# Shaping a minibinder against the FAD assembly factor SdhE

A methionine stands out from a helix of SdhE, an FAD assembly factor from Rhodobacterales. With an alanine and a second methionine, it forms a small nonpolar patch on an otherwise highly charged surface.

The target sequence is: MSGIPYDQLKETPGAHAGETPEHRVKRLAMRSMRRGIKEMDIILTRYADDHLEDMSADELDLYEALLGENDQDLYQWVSGQQDAPEALSELISRIANHMQSR

The starting design, a 64-residue minibinder of two helices joined by a loop, is: SDEDDDEWFEEMLRRVAEERRERLAAARAGGGETEDEVEAIVIEMVEATKRMYEKMKRRRAARQ

Computed backbone of the complex, before any changes:
């Protein structure tokens, strides 16, 4: 651990050590499309389709953290029914805006 | 590699087919989605998968 605040990542960084960026994108695409709530399937599929392959490593870290959240919570944040956690707030806003403009 | 992209594409389509079967079974049992809604979602997922696959192929071609 390099001293980076652990709470920003929510997951152990070494869980997918050695994974290439291409395999990471492929794995996160699969996770985006298979959610526990129909609305989140559609929302995240559309967002990943447009943005996933253009994300930086830091953006992928944040997106992967978002994918680890509960689907009912994600939906409440994206729909504006509840405030998102501060660490995810900007990303949730981008997904919400994308949903409305698509 | 091209083979890796093709394998991912086939696996993604297998997963979409599994999702379709599960959702149709739920719809027929009186779930919240109608069969028409399930088919519309499946089409969207397939088209998104195709677009991602084509982006992967284009990026590979640009790298040679």
């Amino acid at each position: 651990m390099s001293g980076i605040p652990y709470d920003q990542l929510k997951e152990t960084p070494g869980a997918h050590a050695g994974e290439t960026p291409e395999h990471r994108v492929k794995r996160l695409a699969m996770r985006s499309m298979r959610r526990g709530i129909k609305e989140m399937d559609i929302i995240l599929t559309r967002y990943a389709d447009d943005h996933l392959e253009d994300m930086s490593a830091d953006e992928l870290d944040l997106y992967e953290a978002l994918l680890g959240e509960n689907d009912q919570d994600l939906y409440q944040w994206v729909s504006g029914q509840q405030d998102a956690p501060e660490a995810l707030s900007e990303l949730i806003s981008r997904i919400a805006n994308h949903m409305q403009s698509r | 590699s091209d083979e890796d992209d093709d394998e991912w594409f086939e696996e993604m389509l297998r997963r979409v087919a599994e999702e379709r079967r599960e959702r149709l079974a739920a719809a027929r049992a009186g779930g919240g989605e109608t069969e028409d809604e399930v088919e519309a979602i499946v089409i969207e997922m397939v088209e998104a998968t195709k677009r991602m696959y084509e982006k992967m192929k284009r990026r590979r071609a640009a790298r040679q």

That methionine is target Met33, and binder Met12, Val16 and Met45 initially gather around it. Every structure and binding effect described here is computed rather than measured. Each step mutates the current lead, meaning the best design so far, and is judged against it.

## Step 1: Glu33Leu

Glu33Leu, applied to the starting design, yields a much looser predicted binder. Glu33, in the binder's loop, rests against target Lys38; with leucine, the model finds no reliable binding pose. A nonpolar side chain may be ill suited to this spot beside a charged lysine. Glu33 stays.

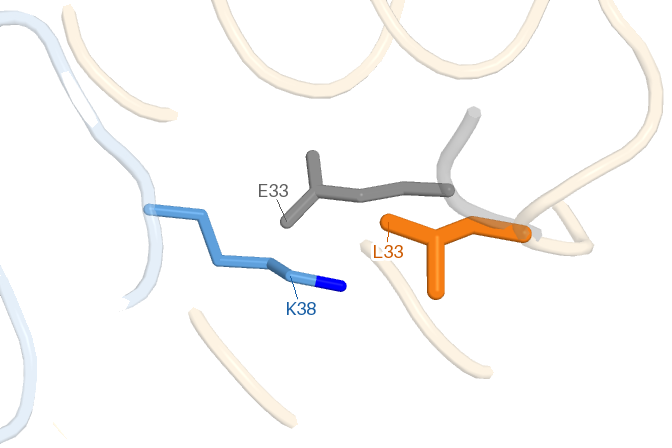
Glu33Leu is overlaid on the earlier pose, with the old side chain gray, the new one orange and target Lys38 blue. Only one of the repeated predictions is pictured each time, with dashes for its possible hydrogen bonds; some don't hold up in repeat predictions, and the text doesn't count them.

## Step 2: Arg15Lys and Glu44Arg

With Arg15Lys and Glu44Arg, the binder's modelled hold on the target loosens sharply. Binder Arg15, in helix 1, lies near the like-charged target Arg34, while Glu44, in helix 2, forms a salt bridge with target Arg46. The variant cannot be placed with confidence. Turning that bridge into a repulsion is a plausible cause, but the mutations are not separated, and both are dropped.

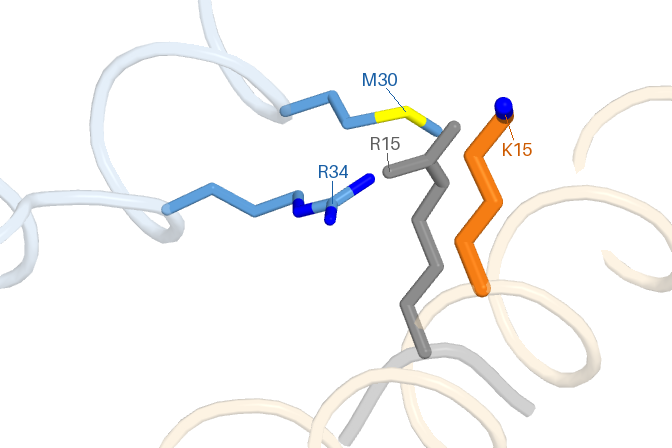
Arg15Lys is shown with target Met30 and Arg34.

## Step 3: Met45Tyr

With Met45Tyr introduced, predicted affinity falls steeply. Met45, in binder helix 2, lies against target Met33 and Asp41, and the tyrosine variant has no dependable pose. A rigid ring may not fit where the flexible methionine does. The current lead is unchanged.

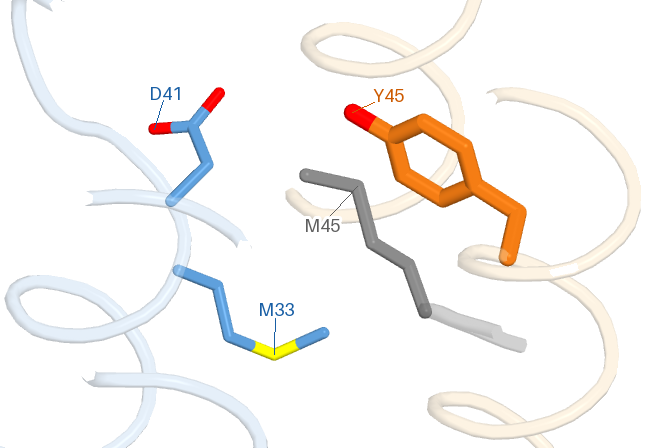
Met45Tyr is overlaid on the earlier pose beside target Met33 and Asp41.

## Step 4: Glu33Val

Calculations indicate that Glu33Val strongly disfavors complex formation. The binder again gives up the loop glutamate that meets target Lys38, and again no clear pose emerges. Valine and leucine differ in size and branching, so their shared lack of polarity is the simpler explanation. Glutamate is retained.

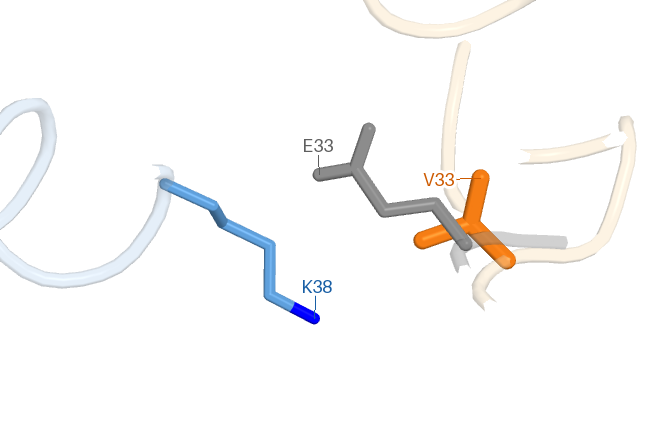
Glu33Val is overlaid on the earlier pose beside target Lys38.

## Step 5: Met56Tyr

Put simply, Met56Tyr is predicted to make this binder stick far less tightly. Met56, late in binder helix 2, leans on target Lys26. With tyrosine the binding arrangement becomes uncertain, so the contacts cannot say whether the ring or its hydroxyl is responsible. The mutation is discarded.

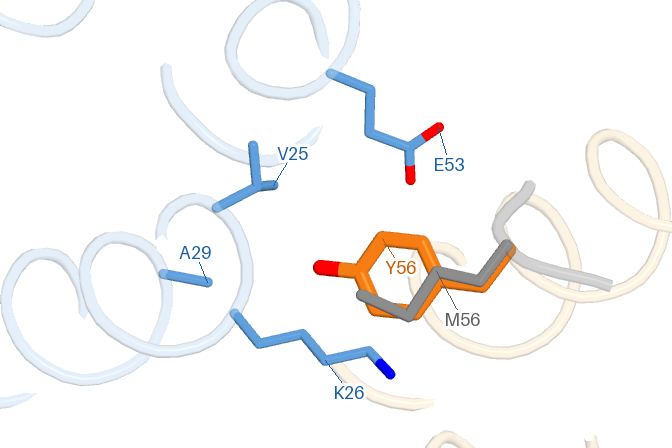
Met56Tyr is shown with target Val25, Lys26, Ala29 and Glu53.

## Step 6: Met12Arg

Met12Arg yields a much looser binder in the model. Met12, in binder helix 1, covers the nonpolar patch of target Ala29, Met30 and Met33. The variant has no trustworthy pose, perhaps because arginine would have to shed water there without gaining an opposite charge. Met12 stays.

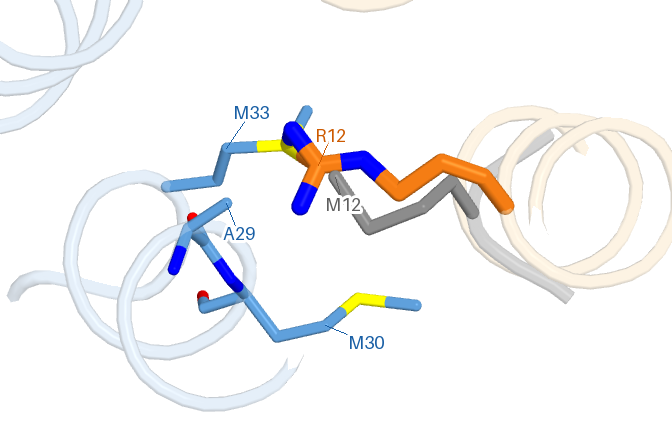
Met12Arg is shown with target Ala29, Met30 and Met33.

## Step 7: Glu54Arg and Met56Phe

With Glu54Arg and Met56Phe, both in helix 2, the binder's predicted hold tightens. Where Met56 meets only target Lys26, Phe56 also reaches Val25 and Glu53, although binder Met12 loses touch with target Ala29. Binder position 54 makes no consistent target contact before or after.

The ring's broader packing is the likelier cause, but an effect of the charge reversal cannot be excluded. Since phenylalanine is tyrosine without the hydroxyl, that group may have been the obstacle in step 5. The double mutant becomes the current lead.

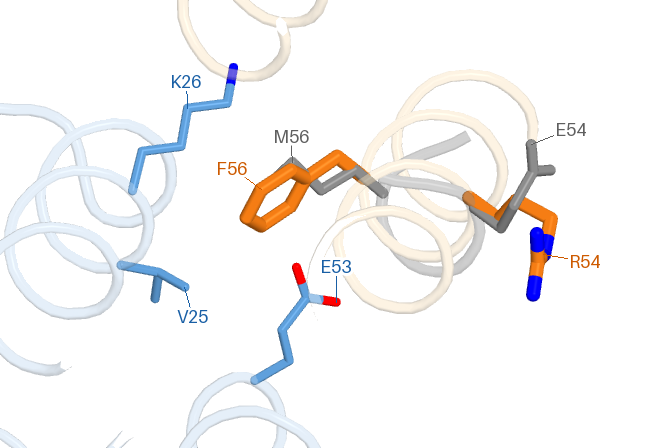
Met56Phe and Glu54Arg are shown with target Val25, Lys26 and Glu53.

## Step 8: Trp8Glu and Phe56Lys

With Trp8Glu and Phe56Lys introduced, computed affinity drops sharply. Trp8, in binder helix 1, lies against target Lys26 and hydrogen-bonds to its backbone, while binder Phe56 meets the same lysine from helix 2. Replacing both rings with charges leaves no credible pose. Lost packing is a likely reason, though either mutation could dominate. Both rings are kept.

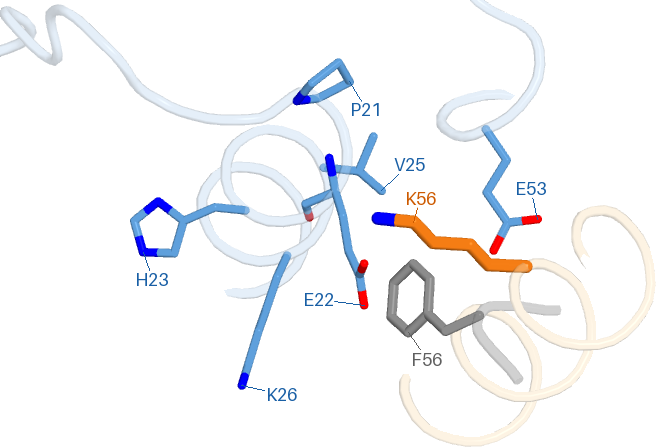
Phe56Lys is shown with nearby target residues, including Val25, Lys26 and Glu53.

## Step 9: Met12Tyr

Calculations indicate that Met12Tyr strongly disfavors the complex. In the current lead, binder Met12 nestles against target Met30 and Met33; with tyrosine, the binder's placement is unresolved. Together with the arginine result, this suggests that the patch suits a pliable, nonpolar side chain of moderate size. Methionine remains.

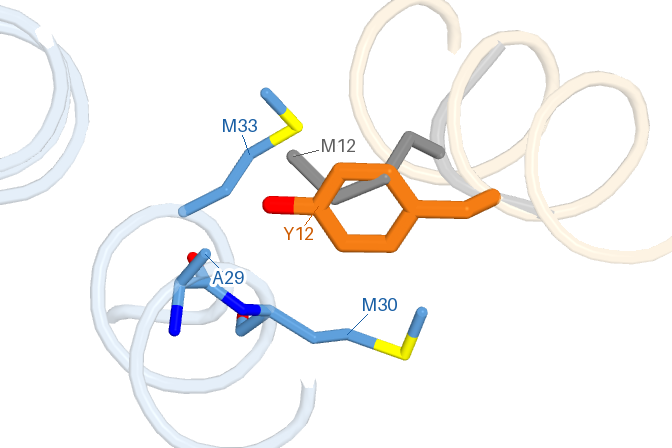
Met12Tyr is overlaid on the earlier pose beside target Ala29, Met30 and Met33.

## Step 10: Ser1Glu and Glu44Asn

Ser1Glu and Glu44Asn are predicted to make the binder stick much less tightly. At the binder's N terminus, serine and glutamate alike only graze target Glu22. In helix 2, Glu44's packing and salt bridge with target Arg46 give way to a faint contact between Asn44 and target Thr45, while binder Met52 gains contact with target Met33. The lost bridge seems the likelier cause, as asparagine is shorter and uncharged. Neither mutation is kept.

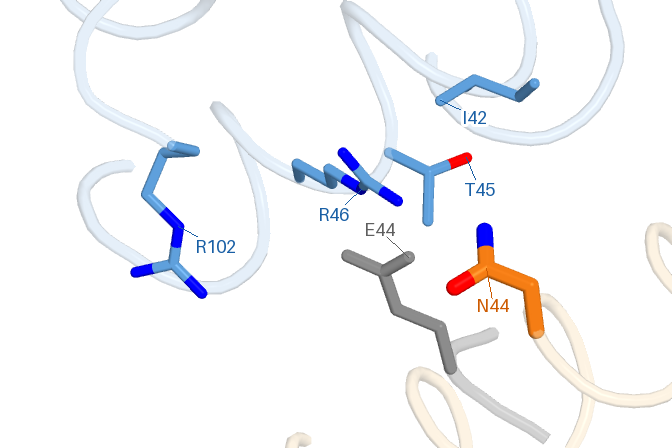
Glu44Asn is shown with target Ile42, Thr45, Arg46 and Arg102.

## Step 11: Arg23Tyr and Glu44Arg

Arg23Tyr and Glu44Arg together yield a far looser predicted binder. Arg23, in binder helix 1, pairs with target Asp41, lies along target Lys38 and hydrogen-bonds to that lysine's backbone. The mutations remove both this arginine and the acidic partner of target Arg46, and no convincing pose remains. The pair is rejected. Every variant lacking binder Glu44 has fared poorly, though always with a second mutation present.

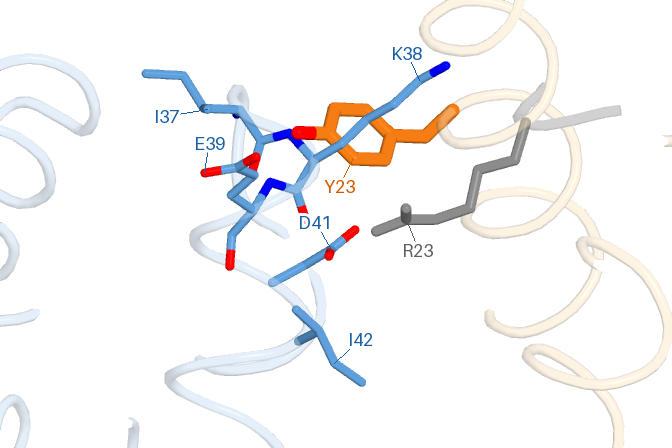
Arg23Tyr is overlaid on the earlier pose near target Lys38, Asp41 and Ile42.

## Step 12: Met45Lys

With Met45Lys, the binder's modelled hold on the target tightens. In the current lead, Met45 touches target Met33 and Ile42. Lys45 gives up Ile42 but still lies against Met33, hydrogen-bonds to its backbone and forms a salt bridge with target Asp41. Binder Met52 also reaches target Met33.

Lysine appears to suit this border between nonpolar and acidic surface: its flexible hydrocarbon stem packs much as methionine does, while its tip offers a charge that methionine and tyrosine lack. This variant becomes the current lead.

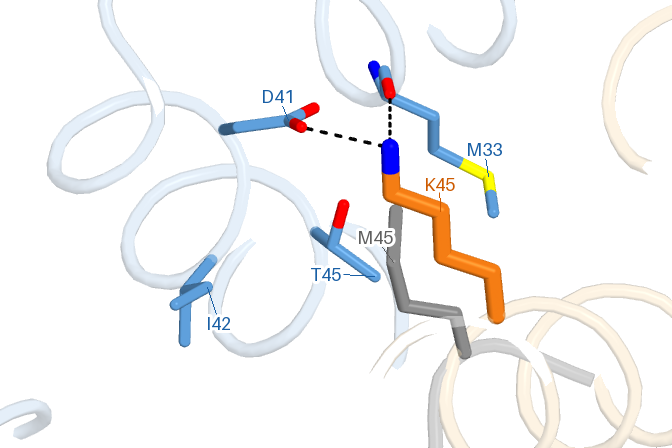
Met45Lys is shown with target Met33, Asp41, Ile42 and Thr45.

## Step 13: Val16Phe

With Val16Phe introduced, predicted affinity rises. Val16, in binder helix 1, no longer makes a lasting target contact in the current lead. The larger phenylalanine reaches target Met33, and aromatic rings generally pack well against methionine.

The surroundings shift too. Binder Met12 loses target Met33, binder Glu37 gains a salt bridge with target Lys38, and binder Met52 gains target Ala29 and Glu53. The benefit may therefore combine a filled gap with a wider resettling of the interface. Phe16 joins the current lead.

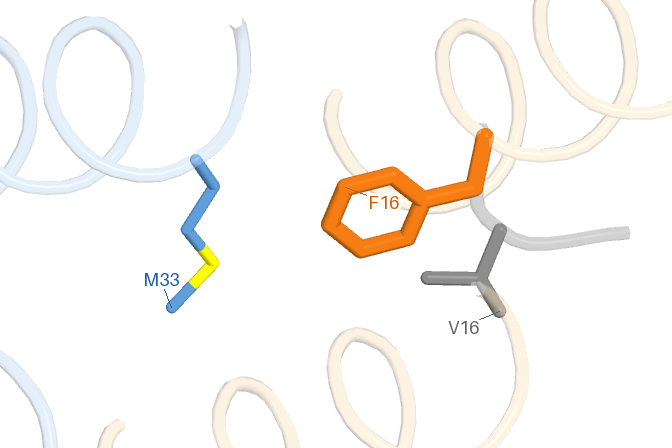
Val16Phe is shown with target Met33.

## Step 14: Asp5Glu and Arg59Tyr

Calculations indicate that Asp5Glu with Arg59Tyr strongly disfavors complex formation. In binder helix 1, Glu5 preserves the salt bridge to target Lys26 and adds packing against it. In helix 2, Arg59 pairs with target Asp54 and meets target Glu53 through packing and a backbone hydrogen bond; Tyr59 trades all this for contact with target Glu22. That loss probably matters most, and a new contact between binder Arg15 and target Arg34 does not make up for it. Both mutations are dropped.

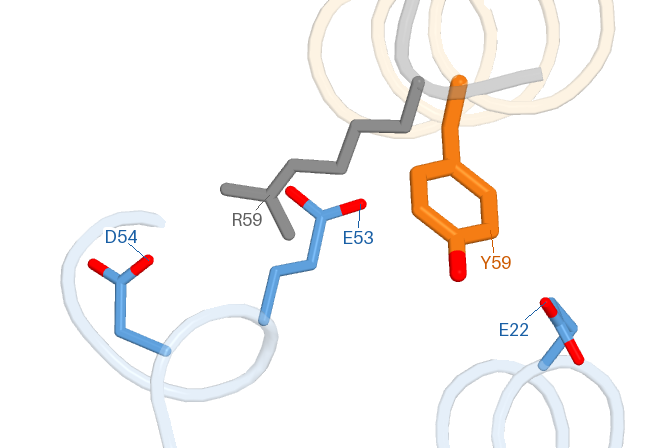
Arg59Tyr is shown with target Glu22, Glu53 and Asp54.

## Step 15: Arg59Lys

Put simply, Arg59Lys is expected to leave the binder sticking about as before. Lys59 keeps the hydrogen bond to the backbone of target Glu53, but loses the packing there and the bridge to target Asp54. Elsewhere, binder Arg15 no longer sits close to target Arg34. A positive hydrogen-bond donor may be enough at this acidic edge. With no clear gain, Arg59 stays.

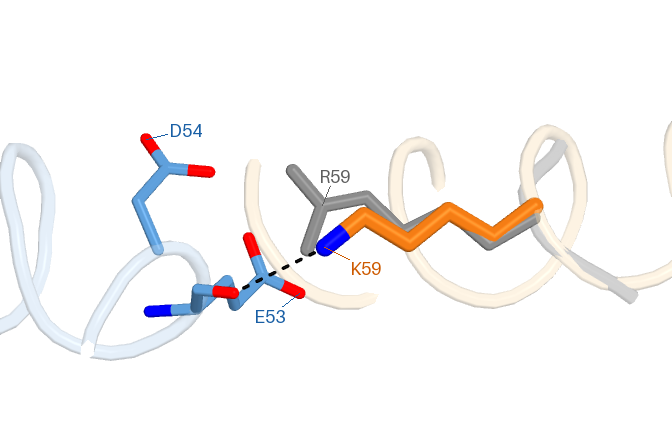
Arg59Lys is shown with target Glu53 and Asp54.

## Step 16: Arg51Trp

Arg51Trp, applied to the current lead, yields a much looser predicted binder. Arg51, in binder helix 2, forms a salt bridge with target Asp49, which tryptophan merely brushes. Binder Lys45 and Met52 also lose their packing against target Met33, and Met52 loses target Ala48. The bulky, neutral ring seems both to remove a charge pair and to unsettle its neighbors. It is not kept.

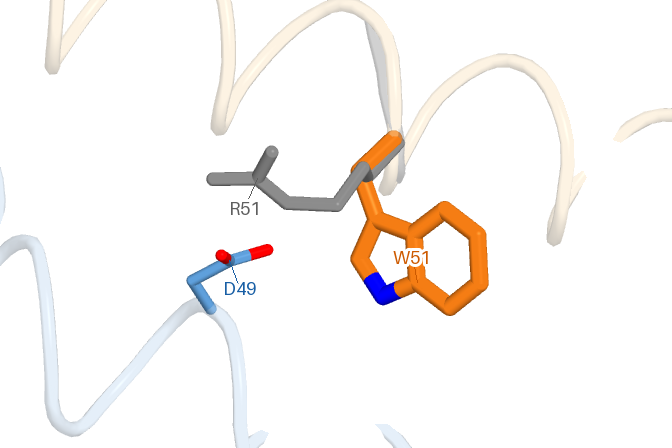
Arg51Trp is shown with target Asp49.

## Step 17: Arg15Ile

With Arg15Ile introduced, computed affinity holds roughly steady. Binder Arg15 rests on target Met30 but brings its charge near target Arg34. Isoleucine touches both without that repulsion, while binder Lys45 loses its packing against target Met33. These effects may cancel, or the repulsion may have been mild. The current lead keeps Arg15.

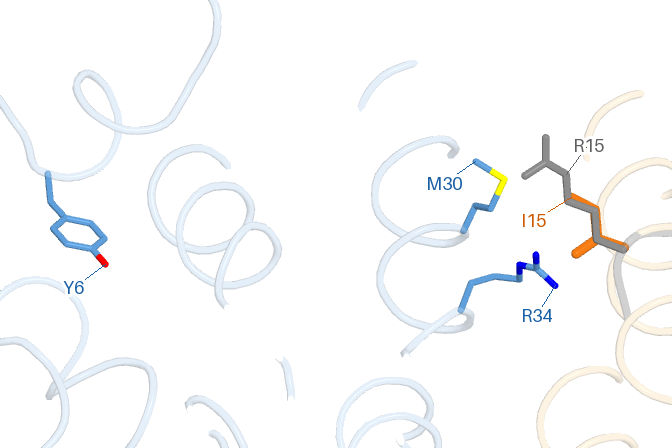
Arg15Ile is shown with target Tyr6, Met30 and Arg34.

## Step 18: Asp5Glu and Arg51Lys

Calculations indicate that Asp5Glu with Arg51Lys disfavors the complex. Binder Glu5 again keeps its bridge to target Lys26 and adds packing. Binder Lys51 retains the bridge to target Asp49, packs against it and also pairs with target Asp50. These richer contacts do not explain the decline, which cannot be assigned to either mutation. Both are discarded.

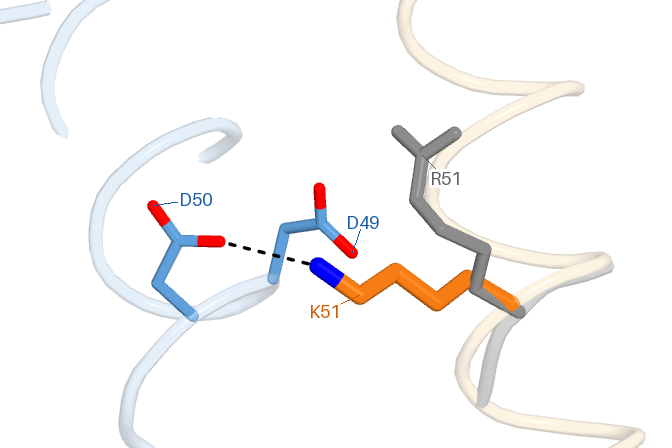
Arg51Lys is shown with target Asp49 and Asp50.

## Step 19: Glu33Gln

Calculations indicate that Glu33Gln is about neutral toward complex formation. In the binder's loop, glutamine rests against target Lys38 as glutamate does. Set beside the leucine and valine results, this suggests that the position needs polarity and reach more than a negative charge. The current lead stands.

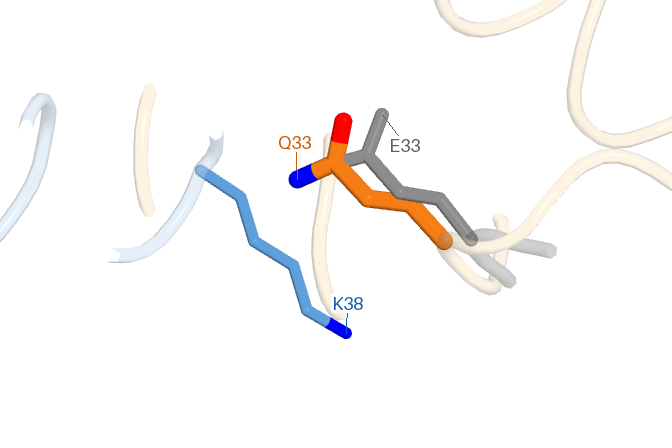
Glu33Gln is shown with target Lys38.

## The resulting design

The best design is that of step 13, which carries Val16Phe, Met45Lys, Glu54Arg and Met56Phe. It is predicted to bind far better than the starting design, and its interface is modelled with confidence.

Its sequence is: SDEDDDEWFEEMLRRFAEERRERLAAARAGGGETEDEVEAIVIEKVEATKRMYRKFKRRRAARQ

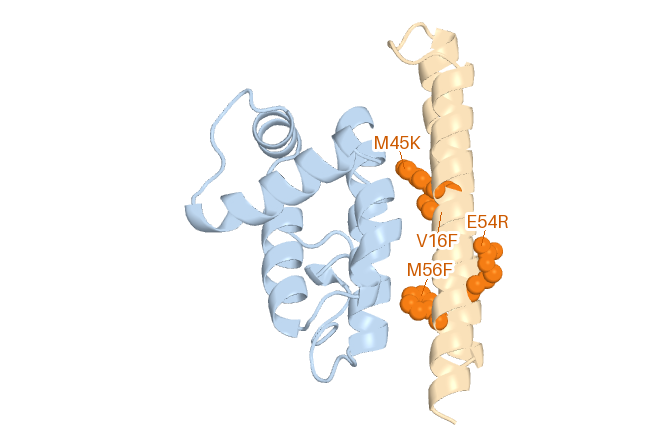
The whole final complex is shown with the target pale blue, the binder pale orange and the side chains that differ from the start as orange spheres.

## What SdhE asks of a binder

The predictions favor a nonpolar center. On the binder, that means methionine at 12 against target Met30, phenylalanine at 16 against target Met33, and lysine at 45 to span target Met33 and Asp41. Binder Met52 packs broadly alongside, though it was never varied. Around target Val25 and Lys26, the favored design places the rings of Trp8 and Phe56.

Around this center, the predictions favor complementary charges: binder Arg23 with target Asp41, binder Glu44 with target Arg46, binder Arg51 with target Asp49, and arginine or lysine at binder position 59 near target Glu53 and Asp54. Support for Trp8, Arg23, Glu44 and Phe56 comes from paired mutations and is less certain. Binder position 33 accepts glutamate or glutamine, and position 15 arginine or isoleucine.

In the binder, the predictions argue against leucine or valine at 33, arginine at 12, tyrosine at 12, 45 or 56, and aromatic rings in place of the salt-bridging arginines. Extra contacts alone do not ensure a predicted gain; the favored side chains match the size and polarity of the surface they face.